# Shaping a minibinder against Bcep1808_1605

The starting design was an 86-residue minibinder with four helices. It rested against a helix and neighbouring loops of its target, the UPF0178 protein Bcep1808_1605 from Burkholderia vietnamiensis. All structures and binding changes described here were computed, not measured.

Target sequence: MQIFVDADACPAVIKDMLFRVARRTGICVTLVANQFLRTPPSPHIKALQVPAGFDEADARIVELAQPGDLVVTADIPLAAALLDKGAHPLDPRGNWFSRENIDERLSTRAMMEQLRSAGIDTGGPAPFSARDANAFASQLDRFVARHGKP

Starting binder sequence: MSKEDEIIKALIRVLRNPSSQKKELKKLAKVLKKHGYKPKPGVKFVSSSYMEGLANVLEAILSVIPDTPKGRKIKKILKKFLKKNR

Structure prediction before any mutation:
């Protein structure tokens, strides 16, 4: 099992958690982005820079992910493709994507965008919070514990 | 805070928090009751089908939101969503 990170949308505190998991467990973590990323020195932590372009990072993540892999992303179309491959998409706020909730997530995001376009203050994307970080940490630890037990 | 502002803020909390959507739907139900919504038999905001519950909530919002310029904008968006996702 490996962990891939859609790094364009991943908060630094989430990356730091993933780096600690990689060092603690030996699970490989690969950050994928269209820009250069500095990573801590480790045989278990890698950065993969992809060409700048629409969906280049997404396509590479789908190509590399295997059944059972964890993928950190907030991108709903990417999450849908990853579910088709048997990977486990988790957003940086600790919410799992599932086949059952993909259409719900897409529909509700579309409504939020329509509200924003009409000038209604949706607050934009909620600021990333300590509560979000704690929720992600909890889900990550549970997933790693379950995967590390034969 | 206006009636439509309070209602739409509560709806936004539902939409923004998928992991706690049941909790946020209960809060929105309280806001709707505060503003004149009367619960209807057989209509649930918290349902085994998320989209069914959301549709019920949007119908309830449409029934109580005031006919102000802002309220009319909100109604158009919610009606469009309901038409597309029924």
């Amino acid at each position: 099992m490996q962990i891939f990170v859609d790094a364009d949308a991943c908060p630094a505190v989430i990356k730091d958690m993933l780096f600690r998991v990689a060092r603690r467990t030996g699970i490989c973590v690969t950050l994928v982005a269209n820009q250069f990323l500095r990573t801590p020195p480790s045989p278990h932590i890698k950065a993969l820079q992809v060409p700048a372009g629409f969906d280049e990072a997404d396509a590479r993540i789908v190509e590399l992910a295997q059944p059972g892999d964890l993928v950190v992303t907030a991108d709903i179309p990417l999450a849908a493709a990853l579910l088709d491959k048997g990977a486990h998409p988790l957003d940086p706020r600790g919410n799992w994507f599932s086949r059952e909730n993909i259409d719900e997530r897409l529909s509700t995001r579309a409504m939020m965008e329509q509200l924003r376009s009409a000038g209604i203050d949706t607050g934009g994307p909620a600021p990333f919070s300590a509560r979000d970080a704690n929720a992600f940490a909890s889900q990550l630890d549970r997933f790693v514990a379950r995967h590390g037990k034969p | 805070m206006s009636k439509e502002d309070e209602i739409i803020k509560a709806l936004i909390r539902v939409l923004r928090n998928p992991s706690s959507q049941k909790k946020e739907l209960k809060k929105l139900a309280k806001v709707l009751k505060k503003h004149g919504y009367k619960p209807k038999p057989g209509v649930k905001f918290v349902s085994s089908s998320y989209m069914e519950g959301l549709a019920n909530v949007l119908e309830a919002i449409l029934s109580v939101i005031p006919d102000t310029p802002k309220g009319r904008k909100i109604k158009k968006i919610l009606k469009k969503f309901l038409k597309k996702n029924r």

The binder's Leu15, Leu58 and Phe81 gathered around the target's Met111, while its Ile8, Ile74 and Ile77 covered a greasy patch formed by target Leu115 and Ile120. Binder Tyr50 and Met51 lay against target Glu104, and binder Arg16 hydrogen-bonded to the target backbone at Thr122 and Gly124.

## Along the target helix

Step 1 mutated the binder's asparagine 17 to glutamine, methionine 51 to asparagine, isoleucine 77 to tyrosine and phenylalanine 81 to valine. The variant was predicted to bind far worse and could not be placed reliably on the target. Disturbed packing around target Met111 and Leu115 was a plausible cause, though no single mutation could be blamed.

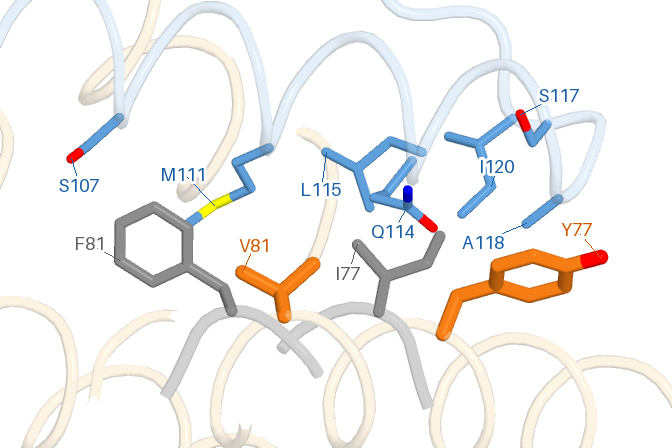
Isoleucine 77 to tyrosine and phenylalanine 81 to valine near target Met111 and Leu115, with old side chains gray, new ones orange and target residues blue. Only one of the repeated predictions is pictured each time, with dashes for its possible hydrogen bonds; some don't hold up in repeat predictions, and the text doesn't count them.

Step 2 returned to the start and changed asparagine 17 to glutamine, serine 19 to threonine, tyrosine 50 to histidine and isoleucine 77 to leucine. Predicted binding hardly moved, so none was kept. His50 gained a hydrogen bond to the backbone of target Glu104, but lost packing, including that against target Thr108 and Gln114, may have offset it.

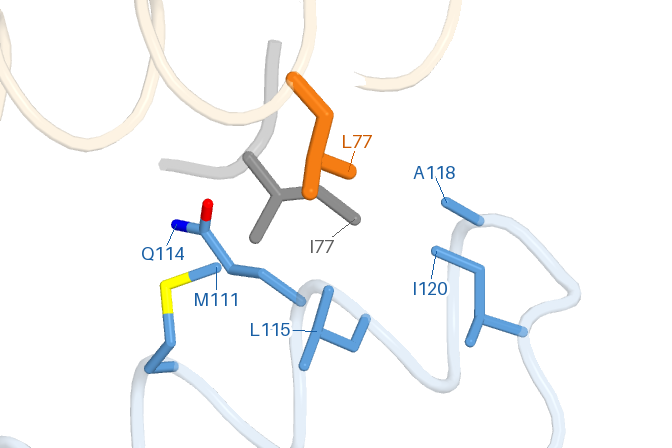
Isoleucine 77 to leucine beside target Gln114 and Leu115.

Step 3, lysine 9 to glutamine and isoleucine 74 to valine, was predicted to strengthen binding slightly and became the working design. Gln9 hydrogen-bonded to the backbone of target Asp121, where lysine had made no lasting contact. Val74 touched target Leu115 as well as Ile120, although binder Ile8 let go of Leu115.

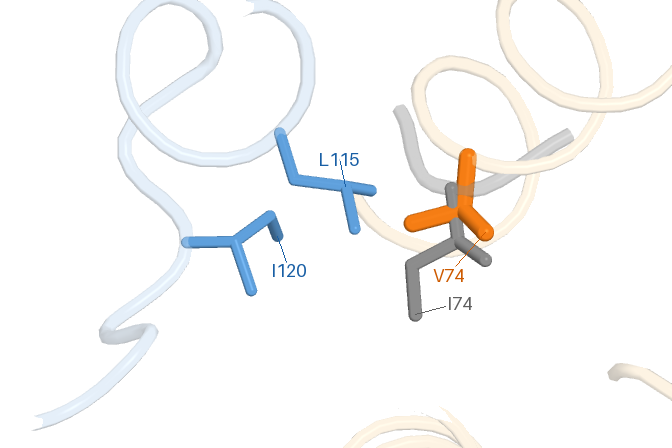
Isoleucine 74 to valine beside target Leu115 and Ile120.

## The polar rim and target Met111

Step 4 changed serine 20 to aspartate, alanine 29 to glycine, serine 48 to aspartate and tyrosine 50 to phenylalanine. This was a better predicted binder, and all four were carried forward. Asp20 formed a new salt bridge with target Arg131, while Phe50 kept target Glu104 and added Thr108. Either could have helped; positions 29 and 48 had no steady hold on the target.

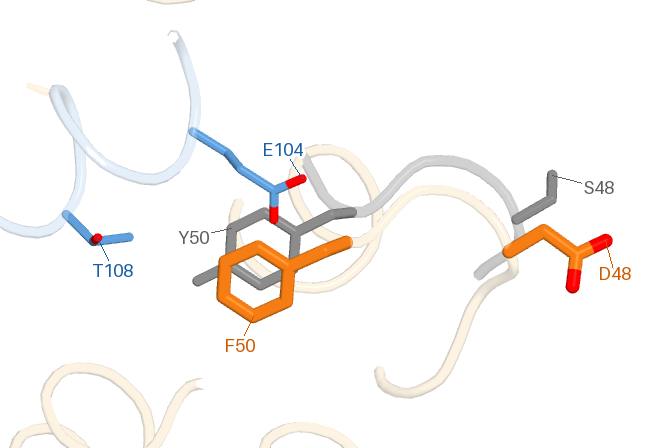
Tyrosine 50 to phenylalanine and serine 48 to aspartate, with target Glu104 and Thr108.

In step 5, serine 19 to glycine, isoleucine 65 to leucine, leucine 78 to isoleucine and lysine 79 to arginine were together predicted to strengthen binding, and joined the working design. Leu78 had only grazed target Met111, whereas Ile78 settled against it, as did binder Ile77. Better burial of that methionine seemed the likeliest reason, since the other mutated positions gained no contacts.

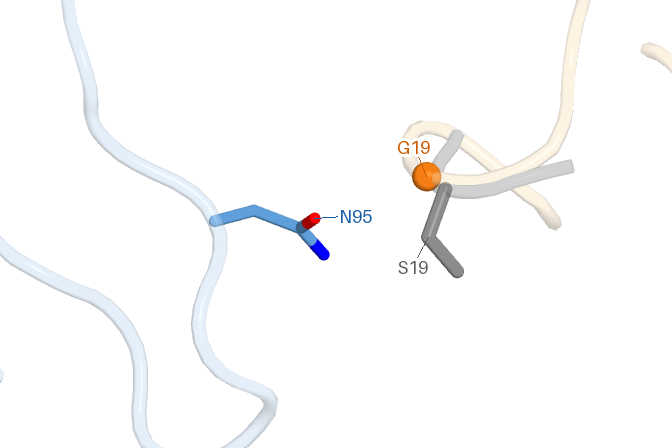
Serine 19 to glycine near target Asn95.

Step 6, methionine 1 to proline and leucine 58 to glutamine, left predicted binding about the same and was set aside. Pro1 made no lasting contact, and binder Asn85 lost its hydrogen bond to target Ser107. Gln58 still leaned on target Met111, suggesting that this position could tolerate a polar side chain of similar size.

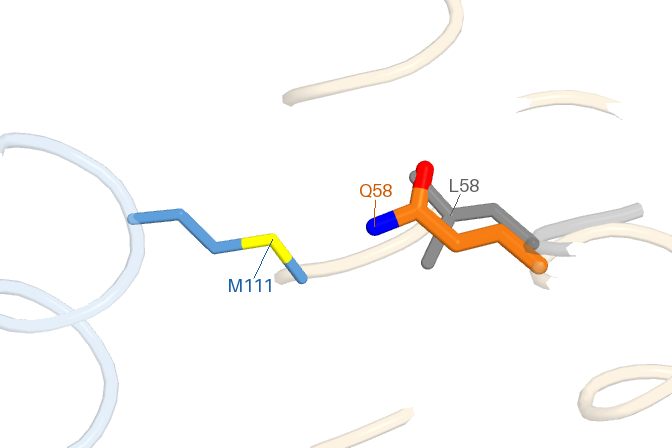
Leucine 58 to glutamine beside target Met111.

## The binder's fourth helix

Step 7 combined methionine 51 to glutamine, leucine 54 to threonine, valine 74 to phenylalanine and isoleucine 77 to glutamine. It was predicted to bind far more weakly and was dropped. Gln77 traded packing on target Met111 and Leu115 for hydrogen bonds to Gln114, Phe74 lost Leu115, and positions 51 and 54 disengaged. The new polar contacts apparently could not replace the hydrophobic ones.

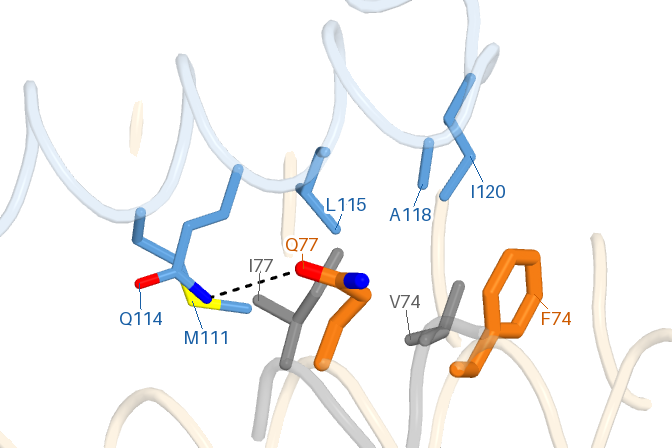
Isoleucine 77 to glutamine and valine 74 to phenylalanine near target Gln114, Leu115 and Ile120.

Step 8 tried proline 18 to glutamate, valine 74 to leucine, isoleucine 77 to methionine and asparagine 85 to leucine, giving a poorer predicted binder. Leu74 lost target Leu115, Met77 shifted away from target Met111, and Leu85 gave up the hydrogen bond to target Ser107. Glu18 and Leu85 found new contacts, but fit seemed to matter more than greasiness alone. The working design stood.

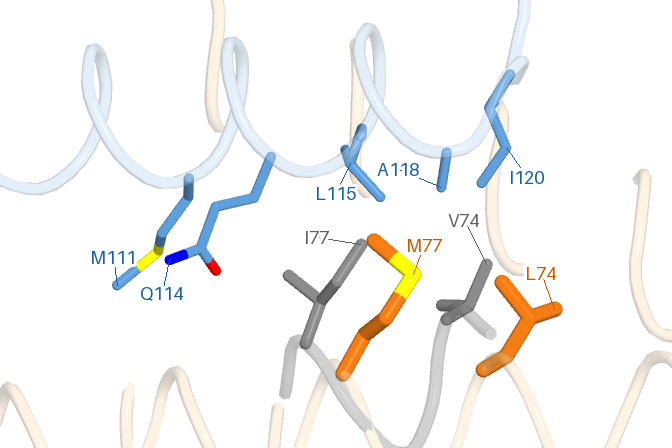
Isoleucine 77 to methionine and valine 74 to leucine near target Met111, Leu115 and Ile120.

## Around the loop after the binder's first helix

Step 9 changed glutamine 9 to lysine, aspartate 20 to serine, glutamine 21 to arginine and arginine 79 to lysine. The set was predicted to weaken binding and was not kept. Arg21 gained a salt bridge to target Glu104, but hydrogen bonds to target Asp121 and Ser107 disappeared, perhaps costing more. Asp20's salt bridge had already faded from the working design.

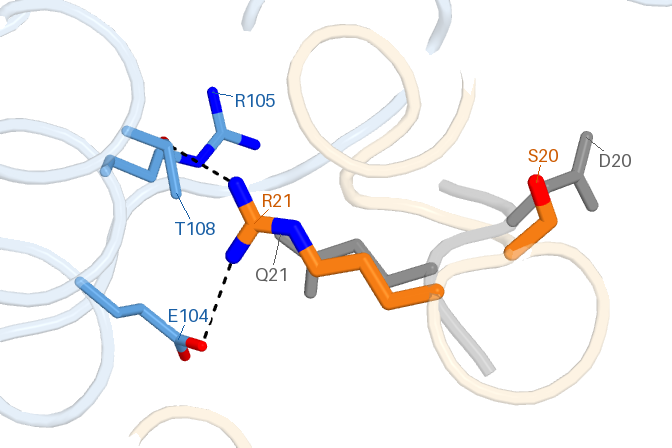
Glutamine 21 to arginine and aspartate 20 to serine near target Glu104 and Thr108.

With glycine 19 to lysine, tyrosine 37 to phenylalanine, methionine 51 to alanine and asparagine 85 to arginine, step 10 was predicted to bind worse and was discarded. Lys19 and Arg85 formed salt bridges with target Asp132 and Glu104, respectively. However, Lys19 also approached the target's positive Arg131, and Ala51 scarcely reached Glu104. Repulsion and thinner packing may have outweighed the gains.

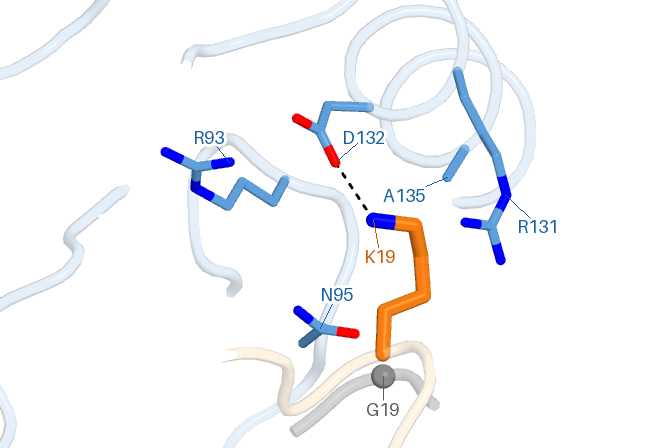
Glycine 19 to lysine near target Arg131 and Asp132.

Step 11, proline 18 to tyrosine and glycine 19 to glutamine, was predicted to bind about as well as the working design, which stayed. Tyr18 added a hydrogen bond to target Asn101, and Gln19 another to target Asp132. The contacts did not explain the lack of benefit.

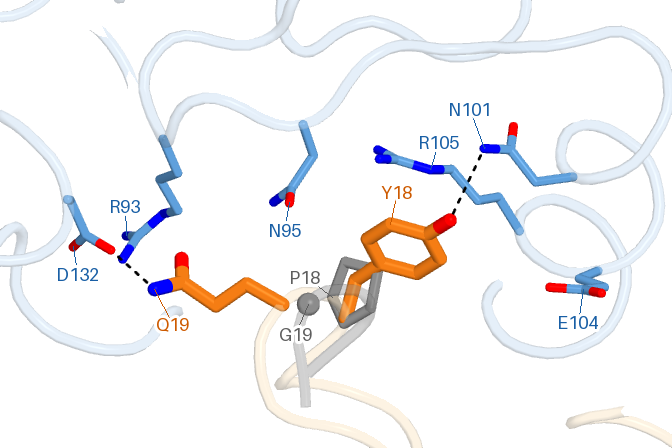
Proline 18 to tyrosine and glycine 19 to glutamine near target Asn101, Arg105 and Asp132.

## Around target Leu115 and Ile120

Step 12 mutated phenylalanine 50 to lysine, valine 74 to tryptophan, isoleucine 77 to glutamine and isoleucine 78 to phenylalanine. A far poorer predicted binder, it had no dependable bound structure and was dropped. All four replaced residues had rested on the target helix, so added bulk and polarity probably spoiled the fit.

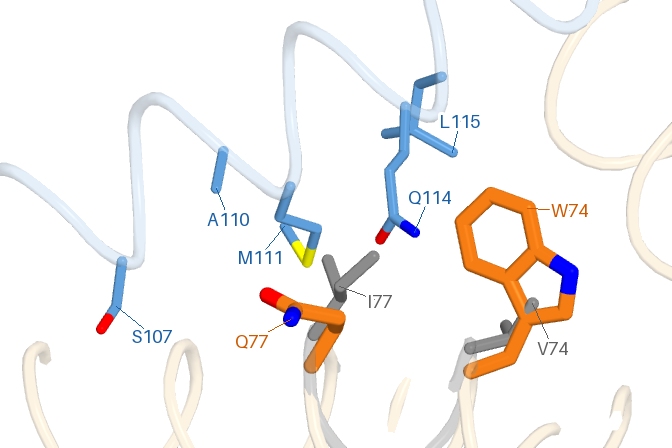
Isoleucine 77 to glutamine and valine 74 to tryptophan near target Met111 and Leu115, with the old binder laid onto the new pose.

Step 13 paired isoleucine 12 to histidine with valine 74 to tryptophan and was predicted to weaken binding greatly. Its placement was again uncertain, and it was not kept. Ile12 had nestled against target Met112 and Thr122, where histidine may have been too polar. Tryptophan may also have been too large, but it was never tested alone.

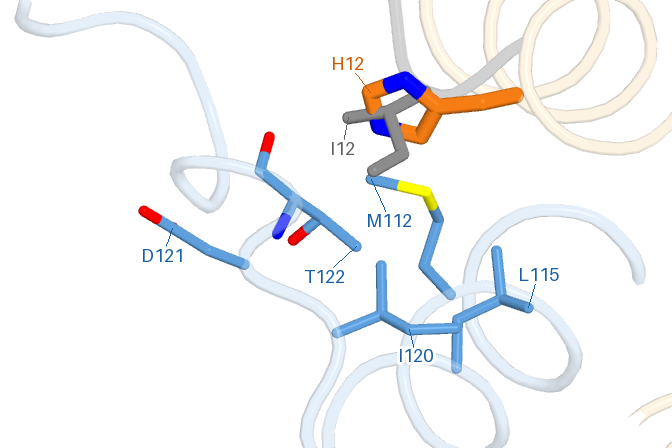
Isoleucine 12 to histidine near target Met112 and Thr122.

Step 14, isoleucine 8 to lysine and arginine 79 to lysine, was predicted to bind more weakly and was set aside. Position 8 still only brushed target Ile120, and position 79 remained uninvolved. Yet binder Gln9, Lys70 and Val74 lost their contacts with target Asp121, Ile120 and Leu115, respectively, suggesting that the new charge unsettled this patch.

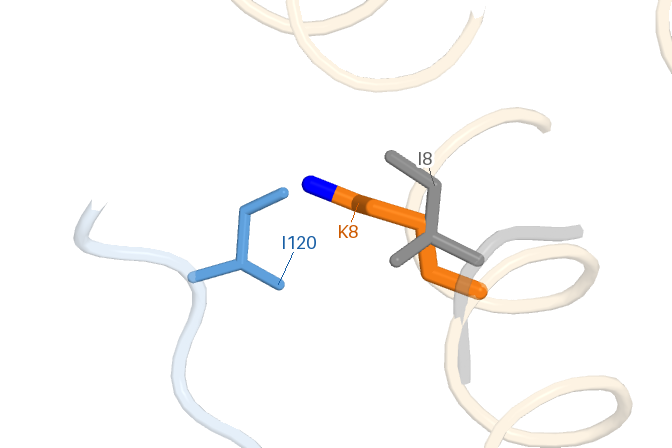
Isoleucine 8 to lysine beside target Ile120.

## The whole interface

The best design came from step 5 and included the mutations of steps 3 and 4. It was predicted to bind far more tightly than the start, with moderate confidence in its modelled interface.

Final binder sequence: MSKEDEIIQALIRVLRNPGDQKKELKKLGKVLKKHGYKPKPGVKFVSDSFMEGLANVLEAILSVLPDTPKGRKVKKIIRKFLKKNR

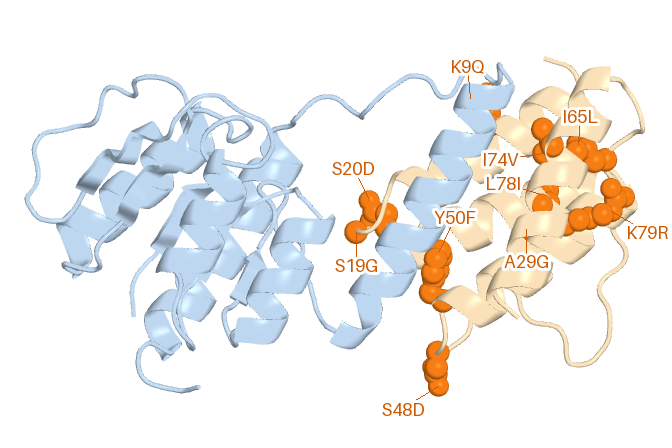
The final complex, with the target pale blue, the binder pale orange and side chains that differ from the start as orange spheres.

The predictions favored a closely fitted hydrophobic face. Binder Leu15, Leu58, Ile77, Ile78 and Phe81 surrounded target Met111, compact Val74 met target Leu115 and Ile120, and Ile12 covered target Met112. Binder Phe50 and Met51 extended the packing to target Glu104. At the edges, hydrogen-bonding side chains fitted: Gln9 and Arg16 for the target's loop backbone, and Asn85 for target Ser107.

Because mutations always came in groups, individual preferences remained inferences. Still, the predictions argued against bulky residues at binder position 74, polar ones at 12 and 77, and a positive charge at 8. They also favored preserving this packing over trading it for extra salt bridges at the rim.